The target was fungal nuclear transport factor 2: MSDFQAIAVEFVKHYYNTFDTDRASLVGLYRDNSMLTFQGSQHLGAASIAEKLVSLPFQKVQHHYNPPDAQPTANGIIVLVTGQLAVDGDADRPLGFSQAFHLVQDPAGQWFVYNDIFNLVVV

The starting design was a 92-residue helical minibinder: SRVLRRMARVVRRALPPENARRFMRLVRAVHQAVEGDLAAVGPGEAEKLDKKMKKAMKKLAKHRAKKYGMDVKKLYRLVDILFEMMKEAREQ

Structure prediction before any mutation:
């Protein structure tokens, strides 16, 4: 497995585990220059992004994602994830999703989400 | 890190064990975001970034307080204390 693919796989695993168990803590994976586009609405900075994610009307959520695809970029790693998520225990009607991450390192060498594009997908 | 261990001690003295563990996940996440942001900008922006993140951390802590039946005012005091500890650690 390539270095960028291994980084992407471990990041995605950590991201969705954190989202599904303690999504307020996702704030640590964003920076002030990060942007989230969630269903077409844009949120800039770790503070705004974390507030958006905690505001989502999901009491309980589980992501069931396919193996991610990744490519190196000039300054990081682009990652594409597709899958389904189950909300509030409704496993009979899971929602499809796609999510693109652009992972970069901050000056301290920590990987973070620079760009994040999330869409629910009707299947 | 040394400041994270000191902050963990403060949190464990103030909250029941399960709540302390949950709150420390947020503390570590906020600390990581603050350090990353400060590494990207100069010291002249530190106060603005700290104020922005402190306000956000209080909102995130309020969400946690509603979920787990915790005292919101106590969590706000902890946030204030923890941000002062992080600021002091940077000035060492």
């Amino acid at each position: 497995m390539s270095d960028f693919q291994a980084i992407a796989v471990e990041f995605v695993k950590h991201y969705y585990n954190t989202f599904d168990t303690d999504r307020a803590s996702l704030v640590g994976l964003y920076r002030d220059n990060s942007m989230l586009t969630f269903q077409g609405s844009q949120h800039l900075g770790a503070a705004s992004i974390a507030e958006k994610l905690v505001s989502l009307p999901f009491q309980k959520v589980q992501h069931h994602y396919n193996p991610p695809d990744a490519q190196p970029t000039a300054n990081g790693i682009i990652v594409l994830v597709t899958g389904q998520l189950a909300v509030d225990g409704d496993a009979d009607r899971p929602l499809g999703f796609s999510q693109a991450f652009h992972l970069v390192q901050d000056p301290a060498g920590q990987w973070f989400v620079y760009n994040d594009i999330f869409n629910l997908v009707v299947v | 890190s040394r400041v994270l261990r000191r902050m963990a001690r403060v949190v464990r003295r103030a909250l029941p064990p399960e709540n302390a563990r949950r709150f420390m996940r947020l503390v570590r996440a906020v600390h990581q975001a603050v350090e990353g942001d400060l590494a990207a900008v100069g010291p002249g922006e530190a106060e603005k970034l700290d104020k922005k993140m402190k306000k956000a951390m209080k909102k995130l802590a309020k969400h946690r307080a509603k979920k787990y039946g915790m005292d919101v005012k106590k969590l706000y005091r902890l946030v204030d204390i923890l941000f002062e500890m992080m600021k002091e650690a940077r000035e060492q």

The site comprised two helical stretches of the target, T21 to G28 and A46 to V54, together with nearby loop and strand residues, including R31, D32 and P107. Small nonpolar side chains such as A24, V27, A47 and A50 were bordered by the acidic D22, D32 and E51. The binder met this surface with its second and third helices. All structures and effects on binding described here were computed, and none was measured. Each variant was compared with the parent sequence, meaning the best design at that point, and substitutions always refer to the binder.

The substitution A40E produced a large predicted loss of affinity. In the second helix of the binder, A40 had rested against target P107, whereas the variant could not be placed reliably on the target. A longer, charged side chain may have been hard to accommodate beside the proline ring in this background.

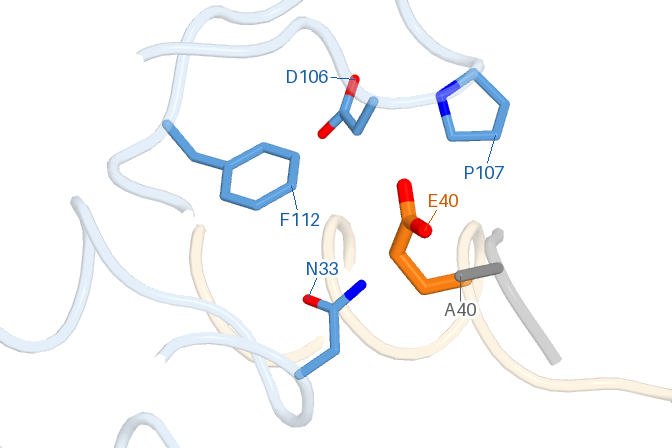
A40E near target N33, D106, P107 and F112, with the old side chain in gray, the new one in orange and target residues in blue. In every panel, a dashed line is a polar contact in that particular model; a bond that most other predictions lack is treated as absent in the text.

R22V/L49F/L60T was expected to reduce affinity sharply. Binder R22 had only grazed target D22, L49 had lain against target D32, and L60 had covered the nonpolar patch of target A24, V27, A50 and V54. No dependable complex emerged. A short, polar threonine would plausibly cover that patch poorly, although its effect was not separated from the others.

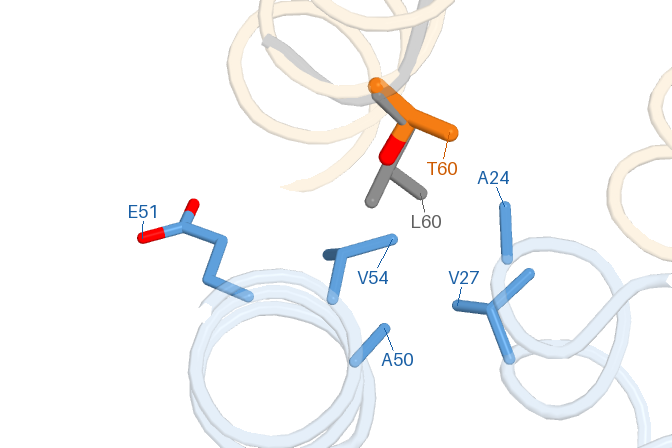
L60T laid onto the earlier pose, with target A24, V27, A50, E51 and V54.

V10I/A40E/V41K gave a predicted gain and became the parent sequence. Binder V41 had made no consistent contact, but K41 lay against target D32 and formed a salt bridge with it. E40 only brushed target P107, and position 10, in the first helix, stayed out of the interface. Since A40E alone had been unfavorable, its partners evidently changed or outweighed its effect. The new charge pair was the likeliest explanation, though V41K was not tested alone.

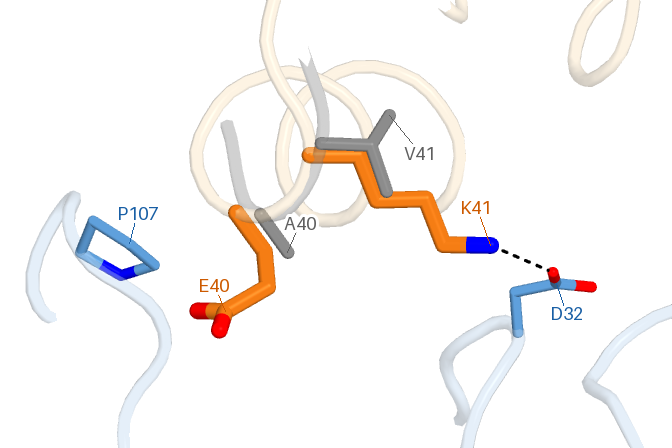
A40E and V41K with target D32 and P107.

A14K was expected to enhance affinity further and was carried forward. Neither alanine nor lysine at this first-helix position touched the target consistently, so direct contacts did not explain the gain.

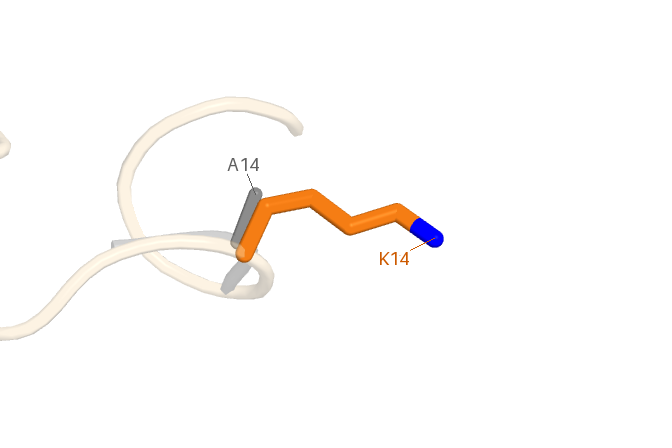
A14K, with no target residue close enough to be drawn.

A large predicted loss followed E40P. The faint contact of binder position 40 with target P107 disappeared, and neighboring K41 lost both its packing and its salt bridge with target D32. Proline lacks a backbone amide hydrogen and restricts the chain's geometry, so it may have distorted the part of the helix that presented K41.

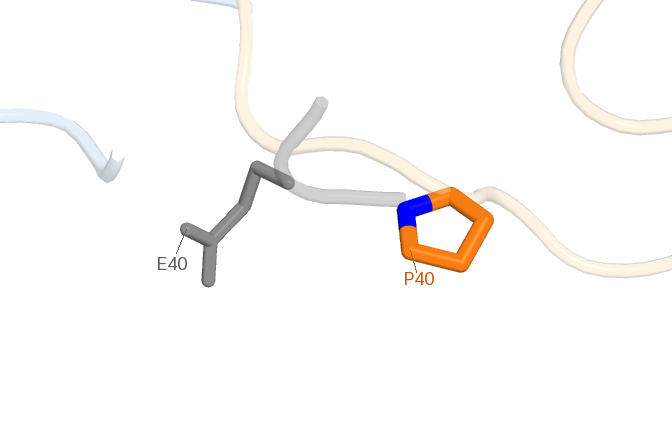
E40P, with the old binder laid onto the new pose and no target residue near enough to be drawn.

A33G/L49Y/A56L was also expected to reduce affinity greatly. Binder Y49 still met target D32 and L56 still met target A47, while G33 lacked the alanine's light touch on target V27. Elsewhere, E40 settled against target P107, but binder Q32, M53 and L60 lost contact with target G28, V27 and A50, respectively. The larger side chains may have pushed the surfaces apart, or glycine may have loosened the second helix.

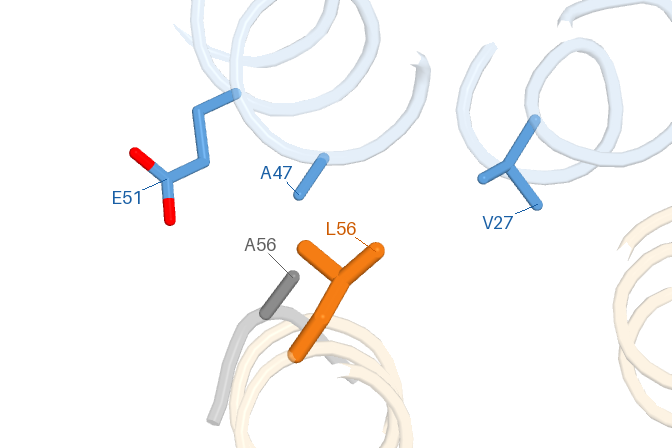
A56L with target V27, A47 and E51.

L49K led to a large predicted loss. In the third helix, the leucine's packing against target D32 gave way to a salt bridge, and binder M53 gained contact with target A47. However, binder K52 lost its own bridge to that aspartate, and K41 no longer lay against it. The added lysine apparently competed for a carboxylate that was already well served.

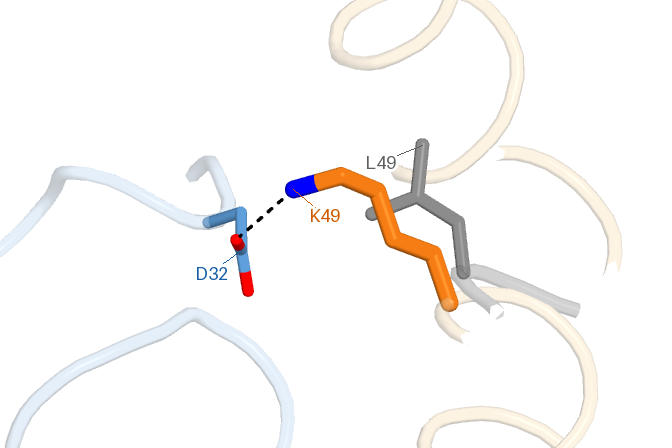
L49K beside target D32.

For H31Y/K48A, the expected reduction in affinity was large. Neither binder position, in the second and third helices respectively, engaged the target steadily before or after substitution, and the contacts left this result unexplained.

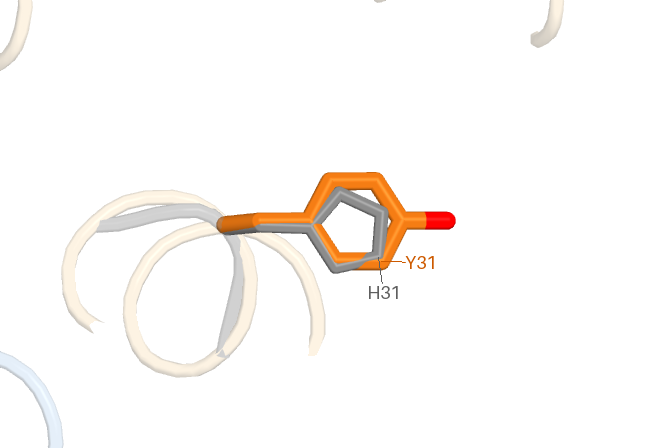
H31Y, with no target residue within drawing range.

L60M left predicted affinity essentially unchanged, and the parent sequence was retained. Methionine kept the contacts with target A24, A50 and V54 but gave up target V27. Meanwhile, binder M53 gained contact with target A46 and A47, and binder A56 with target E51. A flexible nonpolar side chain of similar size thus seemed an adequate replacement on this patch.

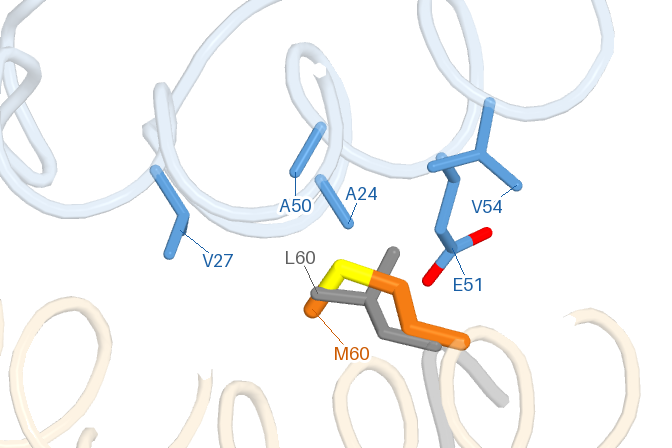
L60M with target A24, V27, A50, E51 and V54.

The charge reversal E40K brought a large predicted loss. Lysine rested against target P107, which glutamate had only skimmed, so fuller contact there was not sufficient. A further positive charge beside binder K41 may have been unfavorable, but the contacts themselves showed no cause.

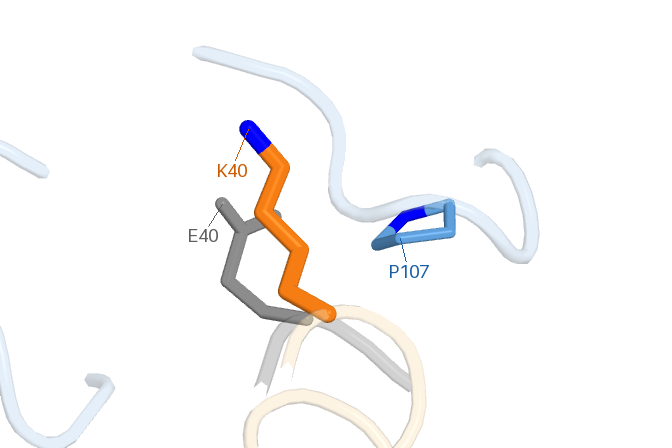
E40K beside target P107.

Q32L/A39F/A56V was expected to reduce affinity substantially. Binder L32 kept the contact with target G28 and added target Q110, F39 extended from target P107 to A108, and V56 remained on target A47. In the third helix, however, M53 lost target V27 and K59 no longer lay against target E51. Added bulk may have shifted that helix, although no single substitution could be held responsible.

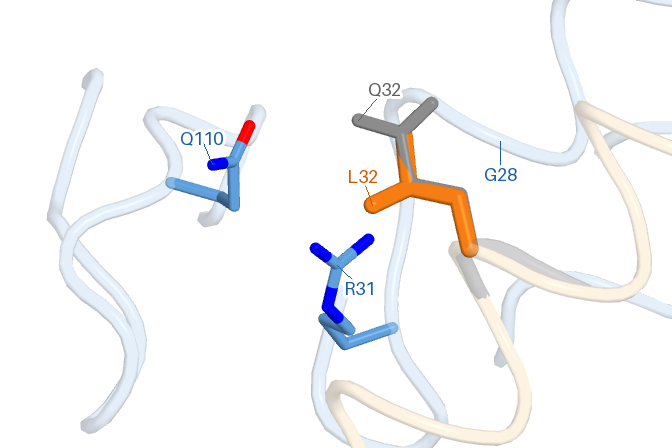
Q32L with target G28, R31 and Q110.

K59F/R64D resulted in a large predicted loss. Binder K59 had lain along target E51 and formed a salt bridge with it, while R64 had paired with target D22. The variant had no reliable binding arrangement. Removing both charge pairs and introducing an acid near target D22 probably made a poor match for the acidic border of the site.

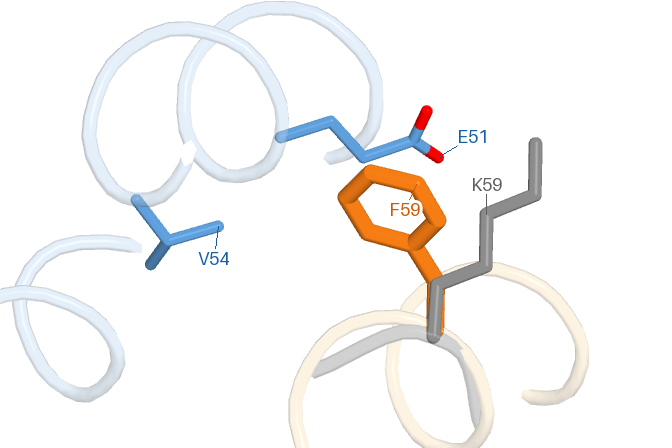
K59F laid onto the earlier pose, with target E51 and V54.

On its own, R22V was predicted to be roughly neutral and was not adopted. The marginal contact with target D22 vanished, as did that between binder Q32 and target G28, suggesting that neither mattered much. It also pointed to L49F, L60T or both as the source of the earlier loss with R22V/L49F/L60T, although the parent sequence had since changed.

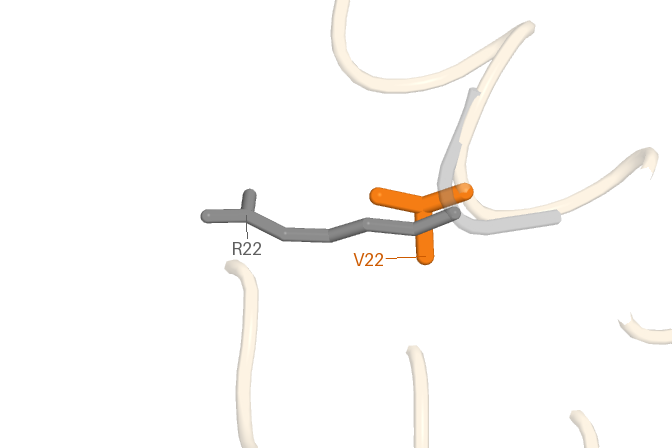
R22V, with no target residue close enough to be shown.

With G36E/K41Y, affinity was expected to fall steeply. Binder G36 had sat at the edge of contact with target R31 and D106, and K41 had bridged to target D32. The variant could not be positioned with confidence. Tyrosine could not supply that charge pair, and glutamate may have been crowded or repelled near target D106.

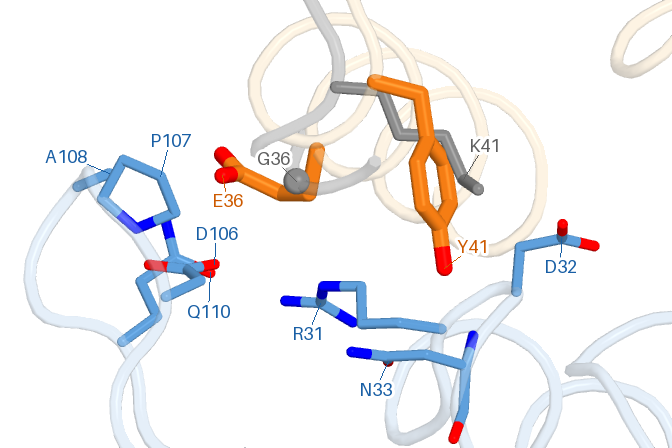
G36E and K41Y with target R31, D32, N33, D106, P107, A108 and Q110.

A39H gave a predicted loss. Both alanine and histidine lay against target P107, so the larger, more polar ring gained no new partner. Together with the earlier variant containing A39F, this suggested that a small side chain suited the position, although no broken contact accounted for the result.

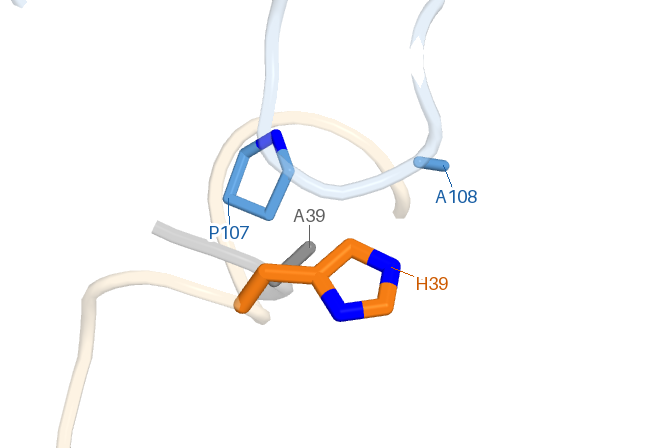
A39H with target P107 and A108.

M53Y/R64L was expected to enhance affinity and became the new parent sequence. Binder M53 had contacted target V27, whereas Y53 rested on target A46. L64 gave up the salt bridge with target D22 and only grazed that residue. The aromatic ring may have offered a better surface against the target helix, but the two substitutions were not separated. The bridge from position 64 was dispensable, at least in this combination.

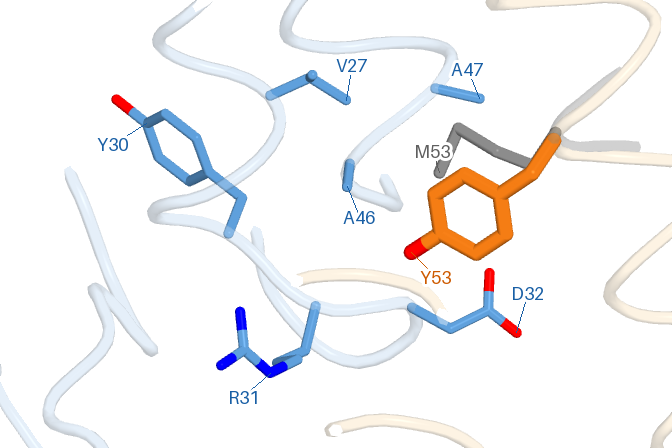
M53Y with target V27, Y30, R31, D32, A46 and A47.

G36D/Y53M/H63Y incurred a large predicted loss. Binder G36 had lightly approached target R31, D106 and P107, Y53 had covered target A46, and H63 had lain against target V54. No trustworthy complex was obtained. Because methionine at position 53 had been compatible with earlier complexes, G36D or H63Y seemed the likelier cause, and an acid at position 36 had now appeared twice in unfavorable variants.

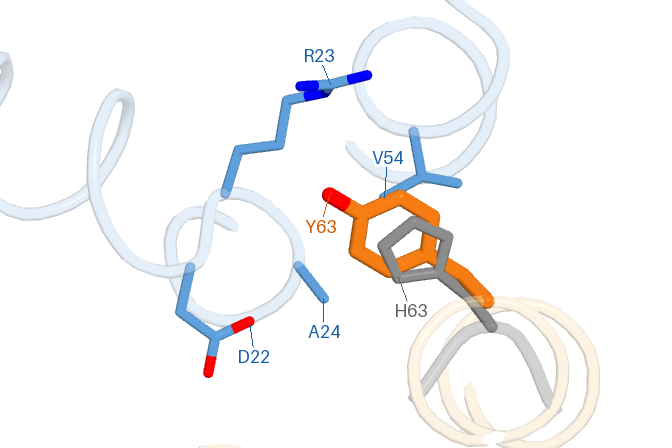
H63Y with target D22, R23, A24 and V54.

V30E was expected to reduce affinity markedly. Binder V30 had made only slight contact with target V27; glutamate made no steady contact, and the binder adopted a different pose. A charge at this nonpolar position may have disturbed the packing of the second helix or its seating on the target.

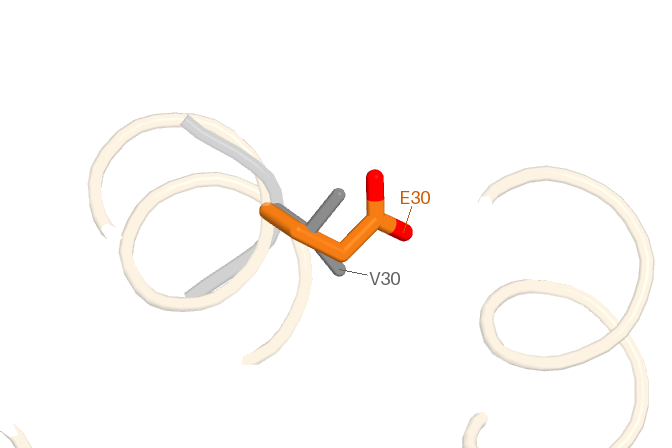
V30E, with the old binder laid onto the new pose and no target residue close enough to be drawn.

The predicted loss with A29F/L49R/Y53E was large. Binder A29 had fitted against target S25, L49 had by then only brushed target D32, and Y53 had rested on target A46. The variant found no convincing placement. Phenylalanine may have crowded the target helix, arginine may have competed for target D32 as lysine apparently had, and glutamate removed an aromatic surface, but these effects could not be disentangled.

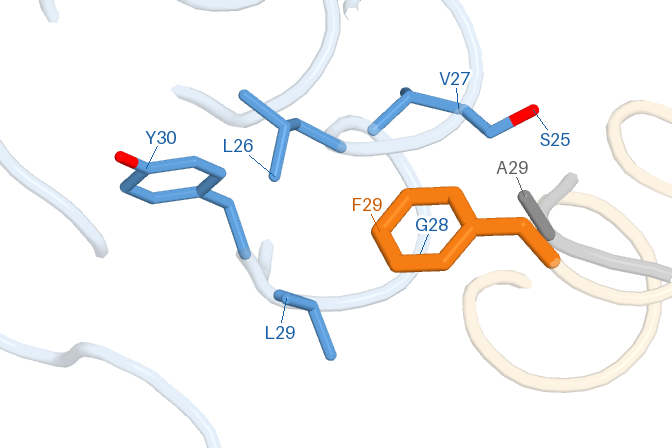
A29F laid onto the earlier pose, with target residues S25 to Y30.

The best design overall carried V10I/A14K/A40E/V41K/M53Y/R64L, with a confidently modelled interface and a large predicted gain in affinity over the starting design. Its sequence was: SRVLRRMARIVRRKLPPENARRFMRLVRAVHQAVEGDLAEKGPGEAEKLDKKYKKAMKKLAKHLAKKYGMDVKKLYRLVDILFEMMKEAREQ

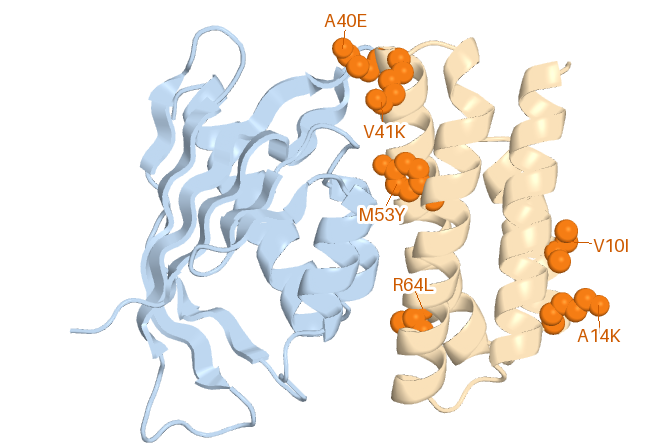
The final complex, with the target in pale blue, the binder in pale orange and side chains that differ from the start as orange spheres.

Taken together, the predictions favored a nonpolar center bordered by well-placed positive charges. Leucine or methionine at binder position 60 covered the patch around target A24, A50 and V54, flanked by binder L26 and H63, while tyrosine at position 53, introduced with L64, rested on target A46. Alanines at binder positions 29, 39 and 56 fitted against target S25, P107 and A47. At the border, binder R25 paired with target D22, K59 with target E51, and K41 and K52 with target D32. Binder D37 also hydrogen-bonded to the backbone of target D32 despite their like charges, and K67 to that of target T21. Several of these contacts, including those of R25, L26 and D37, were never tested by substitution. Outside the interface, lysine was preferred to alanine at position 14.

The predictions disfavored another positive charge at position 49, an acid at position 30, histidine at position 39, and proline or lysine at position 40, where glutamate was favorable only in combination with I10 and K41. Acids replacing G36 and bulkier residues at positions 29 and 56 were also associated with predicted losses, though only in combined variants. An added salt bridge or a broader contact was not enough in itself, and the predictions generally favored side chains that left their neighbors' interactions intact.